Fitting a nanobody to a charged, helical site on an aspartate racemase

How does a binder grip a surface where greasy side chains sit among acids and bases? Burying hydrophobic groups is favorable, but a charge stripped of water needs a partner in return. That is the problem posed by this site, a pair of helical stretches and a short loop on a sequence from an Alteromonadales aspartate racemase. Every structure and outcome here is computed, and no binding has been measured.

The target sequence is: MRTRNTINFIIDKYKAAGATSIIPCNSVRFVSDFIGELPERWESYDRDKLIKAVREICELGVTKGKLKRKREKNSKGYIYLIIS

Our starting nanobody, 126 residues long, is: QVQLVESGGGLVQAGDSLRLSCAASGRTFKNELMGWFRQALGKEREFVAVIKRIDGSTYYTDSVKGRFTISRDNAKNTVYLQMNSLKPEDTAVYYCARQLFYNSGKPPDPKYIDYWGQGTQVTVSS

Predicted starting complex, target first:
């Protein structure tokens, strides 16, 4: 329940900022702007755990049809395209 | 926007003291780390001193231990670097640094710093 609400909430924050994709390893500063509106445990994460949490949310977003996974050449991870 | 405002740099003689200040705007984070890096002419930016918000623990590079003291005022969201017994080798641009989500057990690394100040010059003449 809260995870589903978290997916929509984060995607909506990115959309409101004009983003068309989410890149978890670049998400720290942006997520920090609204972390107080996320479940309390997010404020206790370290950097690696925060990035993993964003990646996990993005993977759930792919499963729910809200994001599309795109592999970057020579990248260790995915870019997540926002499906409008 | 989040800003770090440094002050306190200048030109001094060897053996003198200086105190740097860095005021941070914006909210605070439980696992945040603030501190100072420095960059001498022609060299890479290097770690100097950091202080963790959660428990106030401090960390110093070896060359400044016993001479530099980092502290913070949580009410003002400001960190200070007291630099005593300055040497010509301490000459550098000093950058305030803020890492919002510090990884416990890892040394401070410039590539994980989320916000940098504009830098303040410290020059120590012999």
């Amino acid at each position: 329940m809260r995870t589903r609400n978290t997916i929509n909430f984060i995607i909506d924050k990115y959309k409101a900022a004009g983003a068309t994709s989410i890149i978890p390893c670049n998400s720290v500063r942006f997520v920090s702007d609204f972390i107080g509106e996320l479940p309390e445990r997010w404020e206790s994460y370290d950097r690696d755990k925060l990035i993993k949490a964003v990646r996990e949310i993005c993977e759930l977003g792919v499963t729910k049809g809200k994001l599309k996974r795109k592999r970057e050449k020579n990248s260790k991870g995915y870019i997540y395209l926002i499906i409008s | 926007q989040v800003q770090l405002v440094e002050s306190g740099g200048g030109l001094v003689q060897a053996g003198d003291s200086l105190r740097l200040s860095c005021a941070a705007s914006g909210r605070t984070f439980k696992n945040e780390l603030m501190g100072w890096f420095r960059q001498a002419l022609g060299k890479e930016r290097e770690f100097v001193a950091v202080i963790k918000r959660i428990d106030g623990s401090t960390y110093y590079t070896d060359s400044v231990k016993g001479r530099f003291t980092i502290s913070r005022d949580n009410a003002k969201n400001t960190v200070y670097l007291q630099m005593n017994s300055l040497k010509p080798e301490d000459t550098a641009v000093y950058y305030c640094a803020r890492q919002l989500f510090y990884n416990s057990g890892k040394p401070p690394d410039p590539k994980y710093i989320d916000y940098w100040g504009q830098g303040t010059q410290v020059t120590v003449s012999s």

Numbering runs sequentially along each chain, without an antibody scheme. Swaps are always in the binder, and I label the target's residues as such.

At the start, in the binder's CDR1 loop, R27 forms a salt bridge with target E43, F29 rests on target S32 and I35, and N31 hydrogen bonds to the backbone of target S44 and Y45. In CDR3, F101 lies among target V28, S32, I35, D46, R47 and L50, while N103 and K106 engage target D48. Y112 leans on target R47, and D114 and Y115 on target R29. Each variant is compared with the baseline, the best design so far.

We begin with R27I, F101L and Y112H, which give a poorer predicted binder. The model cannot place it reliably, so there are no new contacts to read. Isoleucine cannot pair with target E43, leucine offers less surface than the ring it replaces, and histidine shrinks the cover on target R47. Any of these could matter.

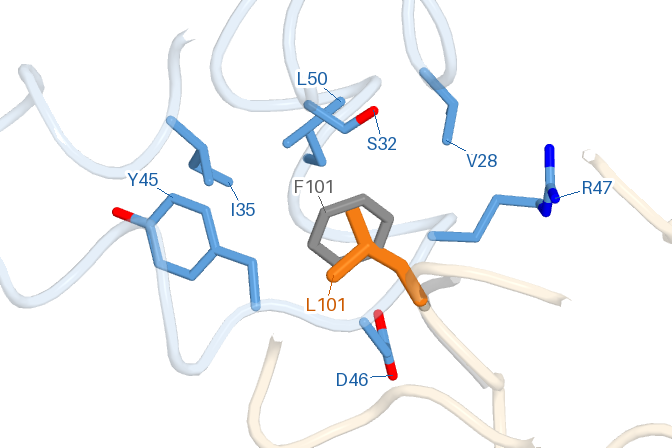
F101L near target V28, I35, R47 and L50, with the old side chain gray, the new one orange and the target's residues blue. Each close-up shows one of several predicted models, with close polar atoms joined by dashes; some don't hold up in repeat predictions, and the text doesn't count them.

The variant with R27S and Y115I is inferior by the score, and its position on the target is uncertain. Serine gives up the charge that meets target E43, and isoleucine lacks the flat face that tyrosine can offer target R29.

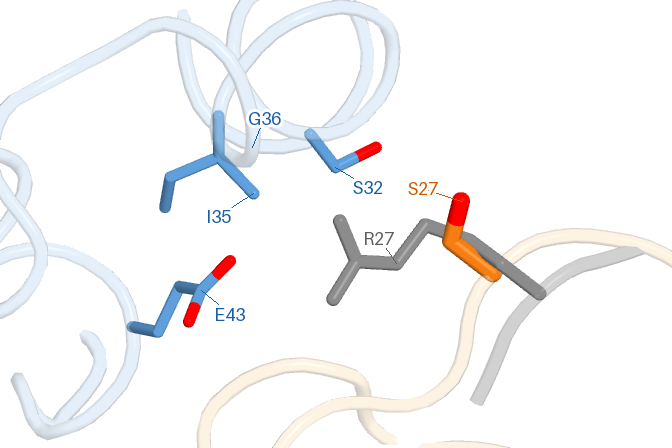
R27S with target S32, I35, G36 and E43.

Pairing D114N with Y115S yields a poorer predicted binder, with no dependable pose. Both original residues lie against target R29, and removing an acid and an aromatic ring plausibly leaves that arginine little to associate with.

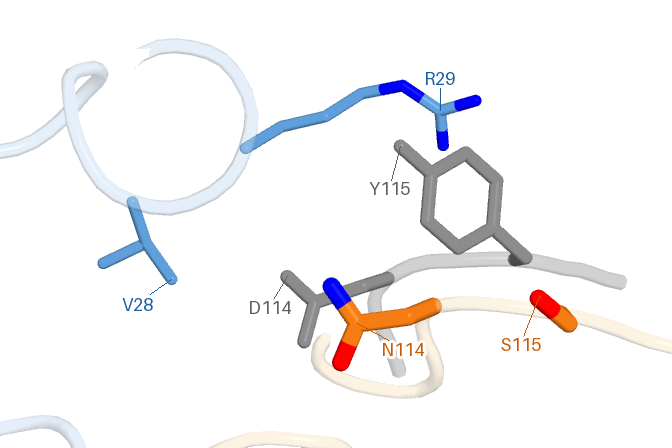
D114N and Y115S beside target V28 and R29.

Next come Y102F and Y112E, and this variant is superior by the score. Where Y102 only grazes the target, F102 makes a backbone-to-backbone hydrogen bond with target R47, a bond that F101 gives up. E112 still packs on that arginine and adds a backbone hydrogen bond, while D114 gains a salt bridge to it. More negative charge beside an arginine makes chemical sense, though we cannot divide the credit between the swaps. Both enter the baseline.

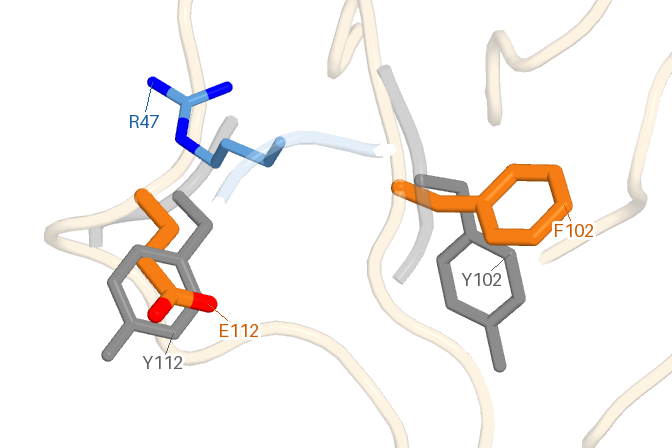
Y112E and Y102F around target R47.

With F29S and D114Y we get a far poorer predicted binder, which the model cannot dock with confidence. Serine withdraws the hydrophobic cover from target S32 and I35, and tyrosine cannot keep the salt bridge to target R47.

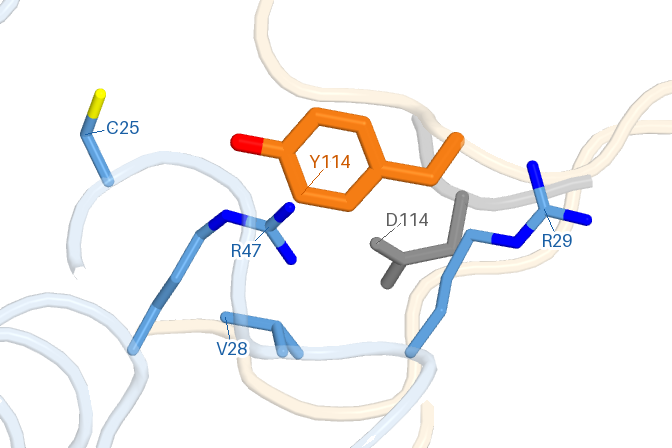
D114Y laid onto the earlier design's pose, near target C25, V28, R29 and R47.

R27N with F101M is far inferior by the score, and no clear binding mode emerges. Asparagine lacks the charge for target E43. Methionine is hydrophobic, but a flexible chain may fill the space among target V28, I35 and L50 less well than a ring.

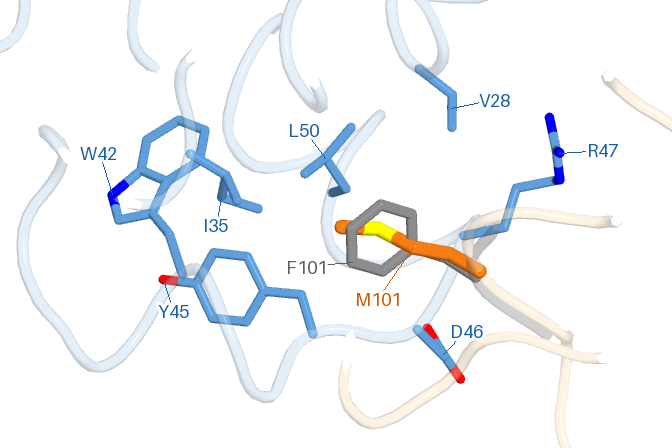
F101M among target V28, I35, R47 and L50.

Combining E32D, R53W and F102Y makes a poorer predicted binder. Binder positions 32 and 53 have no steady target contact before or after. The restored tyrosine loses the backbone bond to target R47, E112 loses its own, and N103 lets go of the side chain of target D48, although L100 gains contacts. This hints that phenylalanine suits position 102, but the other swaps could act by reshaping the loops.

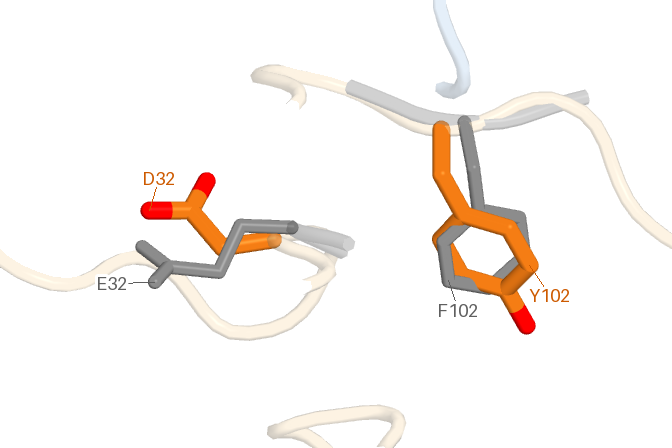
F102Y and E32D, with no target residue close enough to be drawn.

By the score, the variant carrying N31G and Y115A is far inferior. Its placement is unresolved, but we can see what is taken away: the amide that bonds to the backbone of target S44 and Y45, and the tyrosine that packs on and hydrogen bonds to target R29.

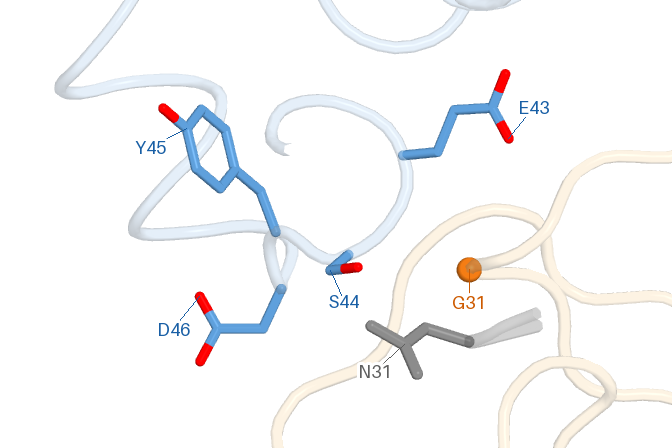
N31G beside target E43, S44, Y45 and D46.

L100F, D114T and Y115W together produce a far poorer predicted binder, lacking a trustworthy pose. L100 only brushes target V28, R29 and S32, and tryptophan keeps an aromatic face at 115. Threonine, however, cannot form the salt bridge with target R47, and the larger rings may be hard to accommodate.

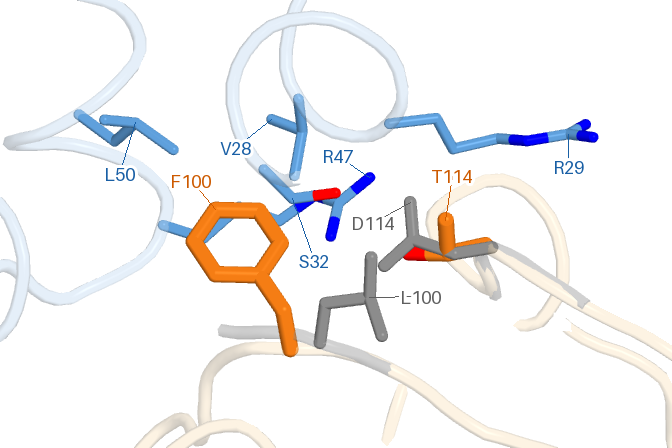
L100F and D114T laid onto the earlier design's pose, near target V28, R29, S32, R47 and L50.

Now take R27D and Y115L: the result is far inferior by the score. The model settles on no arrangement. In the baseline's pose, aspartate would put a negative charge where arginine meets target E43, and leucine would offer target R29 neither ring nor hydroxyl.

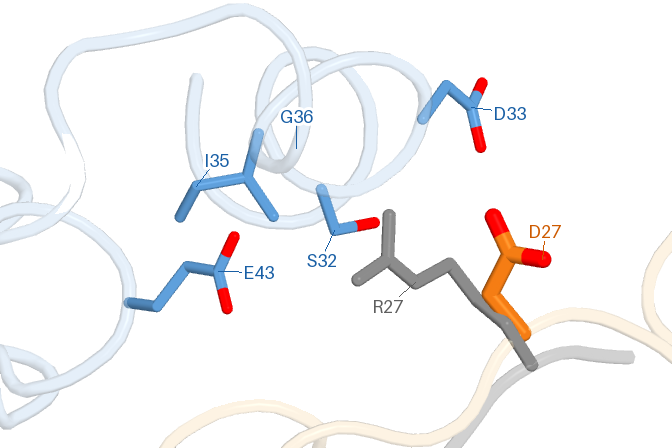
R27D with target S32, D33, I35, G36 and E43.

F101L returns alongside E112R, and the variant is a far poorer predicted binder. It too has no reliable placement. Leucine trims the side chain that covers the hydrophobic patch, and arginine brings a positive charge toward target R47, which could repel it.

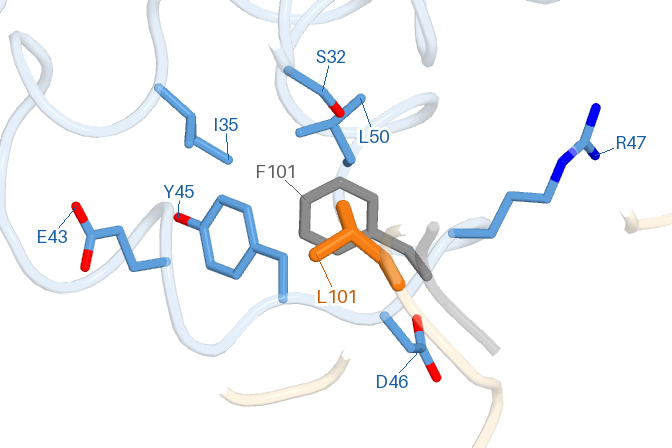
F101L with target S32, I35, R47 and L50 among its neighbors.

The pair L100Y and Y115N is inferior by the score. Here we have a pose to inspect. Y100 packs on target S32, which leucine hardly reaches, but N115 only skims target R29, where tyrosine packs and hydrogen bonds. The loss there may outweigh the new contact.

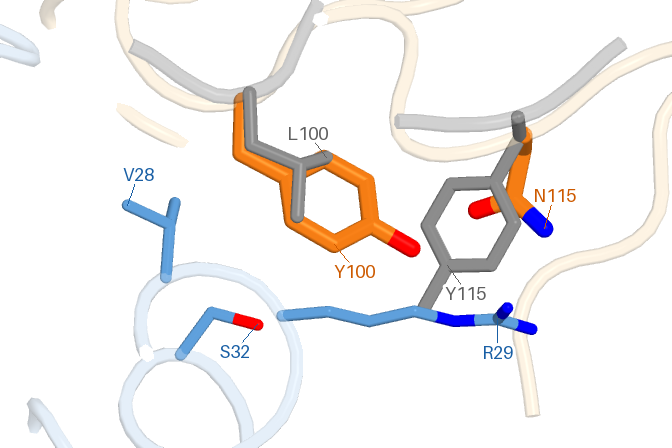
L100Y and Y115N near target V28, R29 and S32.

N31K, G56D and Q99N give us a better predicted binder. K31 lies along target S44 and Y45 in place of asparagine's backbone hydrogen bonds, bringing a positive charge to an acidic stretch. N99 hydrogen bonds to target R47, which glutamine scarcely touches, and the backbone bond to that arginine shifts from F102 to F101. Position 56, in CDR2, stays without steady contact. No swap is isolated, and all three are carried forward.

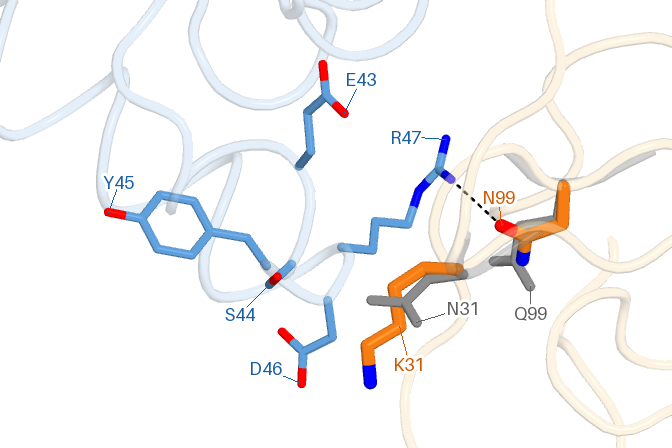
N31K and Q99N with target E43, S44, Y45, D46 and R47.

Making F29M and reversing position 99 with N99Q gives a variant that is superior by the score. Methionine covers target S32 and I35 just as phenylalanine does, and Q99 packs on target R47 instead of hydrogen bonding. Nearby, K31 gains a salt bridge with target D46 and a bond to the backbone of target S44, and R27 reaches the backbone of target D33, while F101 loses its backbone bond. Perhaps the flexible methionine lets CDR1 settle differently. This becomes the baseline.

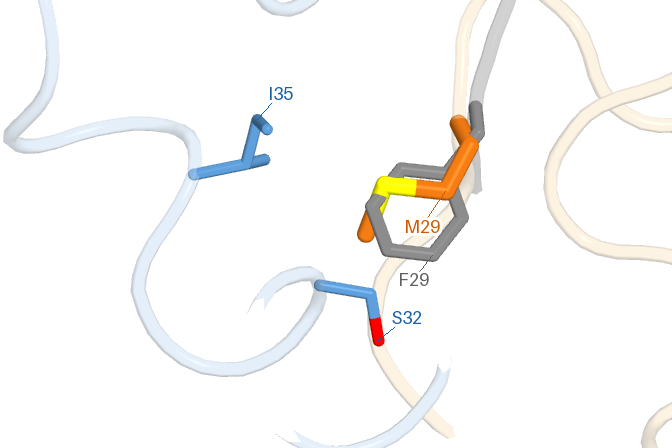
F29M against target S32 and I35.

A far poorer predicted binder results from N103T and Y115W. N103 hydrogen bonds to the backbone of target R47 and D48 and to the D48 side chain; threonine keeps none of this. Tryptophan still packs on target R29, but M29 leaves its patch and K31 loses its salt bridge. New backbone bonds from L100 and F101 evidently do not compensate.

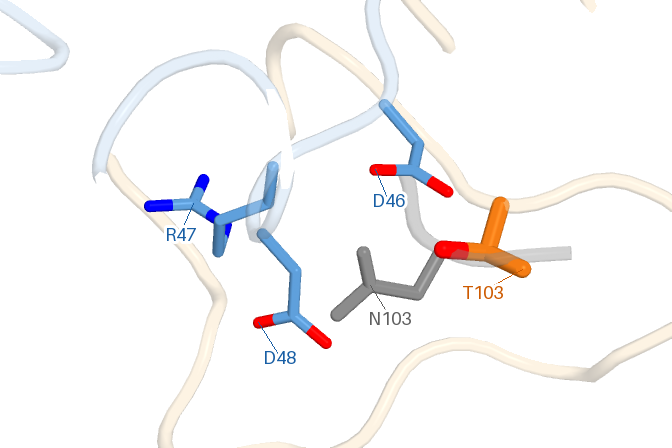
N103T beside target D46, R47 and D48.

M29F, K31N and N103S leave the variant far inferior by the score. The two reversions recover familiar contacts, F29 on target S32 and I35 and N31 on the backbone of target S44 and Y45, at the cost of lysine's salt bridge. Serine barely reaches target R47 and D48. Since F29 and N31 served in earlier baselines, I suspect the missing amide at 103.

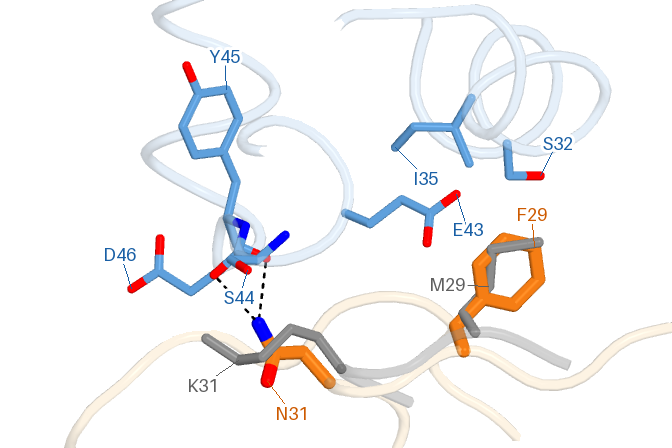
K31N and M29F with target S32, I35, E43, S44, Y45 and D46.

Consider K31A, F101W and Y115D, which make a far poorer predicted binder. Tryptophan keeps the hydrophobic contacts and adds hydrogen bonds to target S32 and R47, and D115 forms a salt bridge with target R29. But alanine loses lysine's hold on target S44, Y45 and D46, N103 slips off the side chain of target D48, and S104 loses a bond to target D46. Attractive new contacts can come with a weaker predicted interface overall.

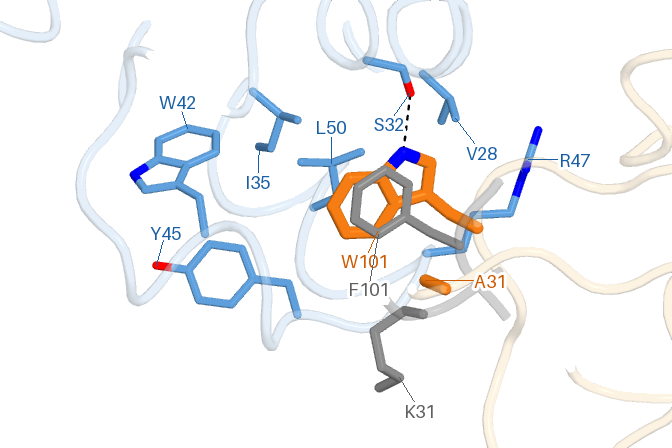
F101W and K31A with target V28, S32, I35, Y45, R47 and L50.

When K31N is joined by N103E, the variant is far inferior by the score. No convincing pose remains. The positive partner of target D46 is gone, and glutamate would bring an acid up to target D48 without the amide's ability to donate hydrogen bonds.

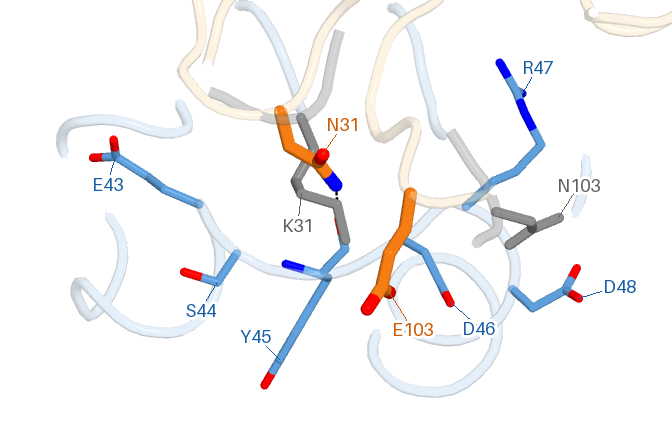
K31N and N103E along target E43 through D48.

K30H with S104H is a poorer predicted binder. Position 30 makes only glancing contact either way. S104 hydrogen bonds to target D46 through both backbone and side chain, whereas histidine hardly touches it, and K31 also loses its salt bridge there. The small hydroxyl may simply fit this loop better.

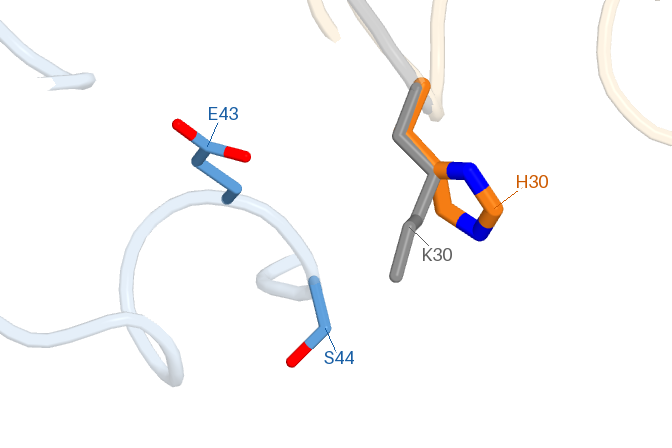
K30H near target E43 and S44.

The best design overall is therefore the baseline reached with F29M and N99Q. It differs from the start by F29M, N31K, G56D, Y102F and Y112E, and is a far better predicted binder, with a moderately confident modelled interface.

Its sequence is: QVQLVESGGGLVQAGDSLRLSCAASGRTMKKELMGWFRQALGKEREFVAVIKRIDDSTYYTDSVKGRFTISRDNAKNTVYLQMNSLKPEDTAVYYCARQLFFNSGKPPDPKEIDYWGQGTQVTVSS

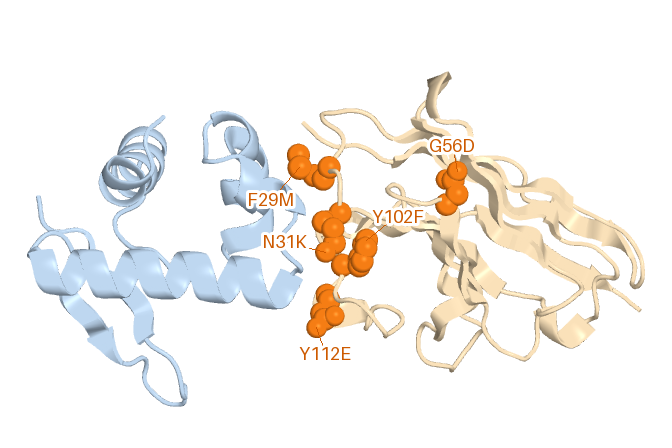
The final complex, with the target pale blue, the binder pale orange and the side chains that differ from the start as orange spheres.

So what does this target want? Every variant carries several swaps, so these preferences are inferences. The predictions favor phenylalanine at binder position 101, over target V28, I35 and L50, and a hydrophobic side chain such as methionine at 29, over target S32 and I35. Around target R47 they favor the backbone bond from F102 and acids at 112 and 114, even though E112 also sits close to target D48. Along target S44 to D48, they favor hydrogen bond donors of the right reach: lysine at 31, asparagine at 103 and serine at 104.

They also favor keeping Y115 against target R29, and keeping R27, which ends up bonded to the backbone of target S32 and D33. What they disfavor is replacing the ring at 101, losing the amide at 103 or the acid at 114, and turning charges at 27, 103 or 112 against like charges on the target.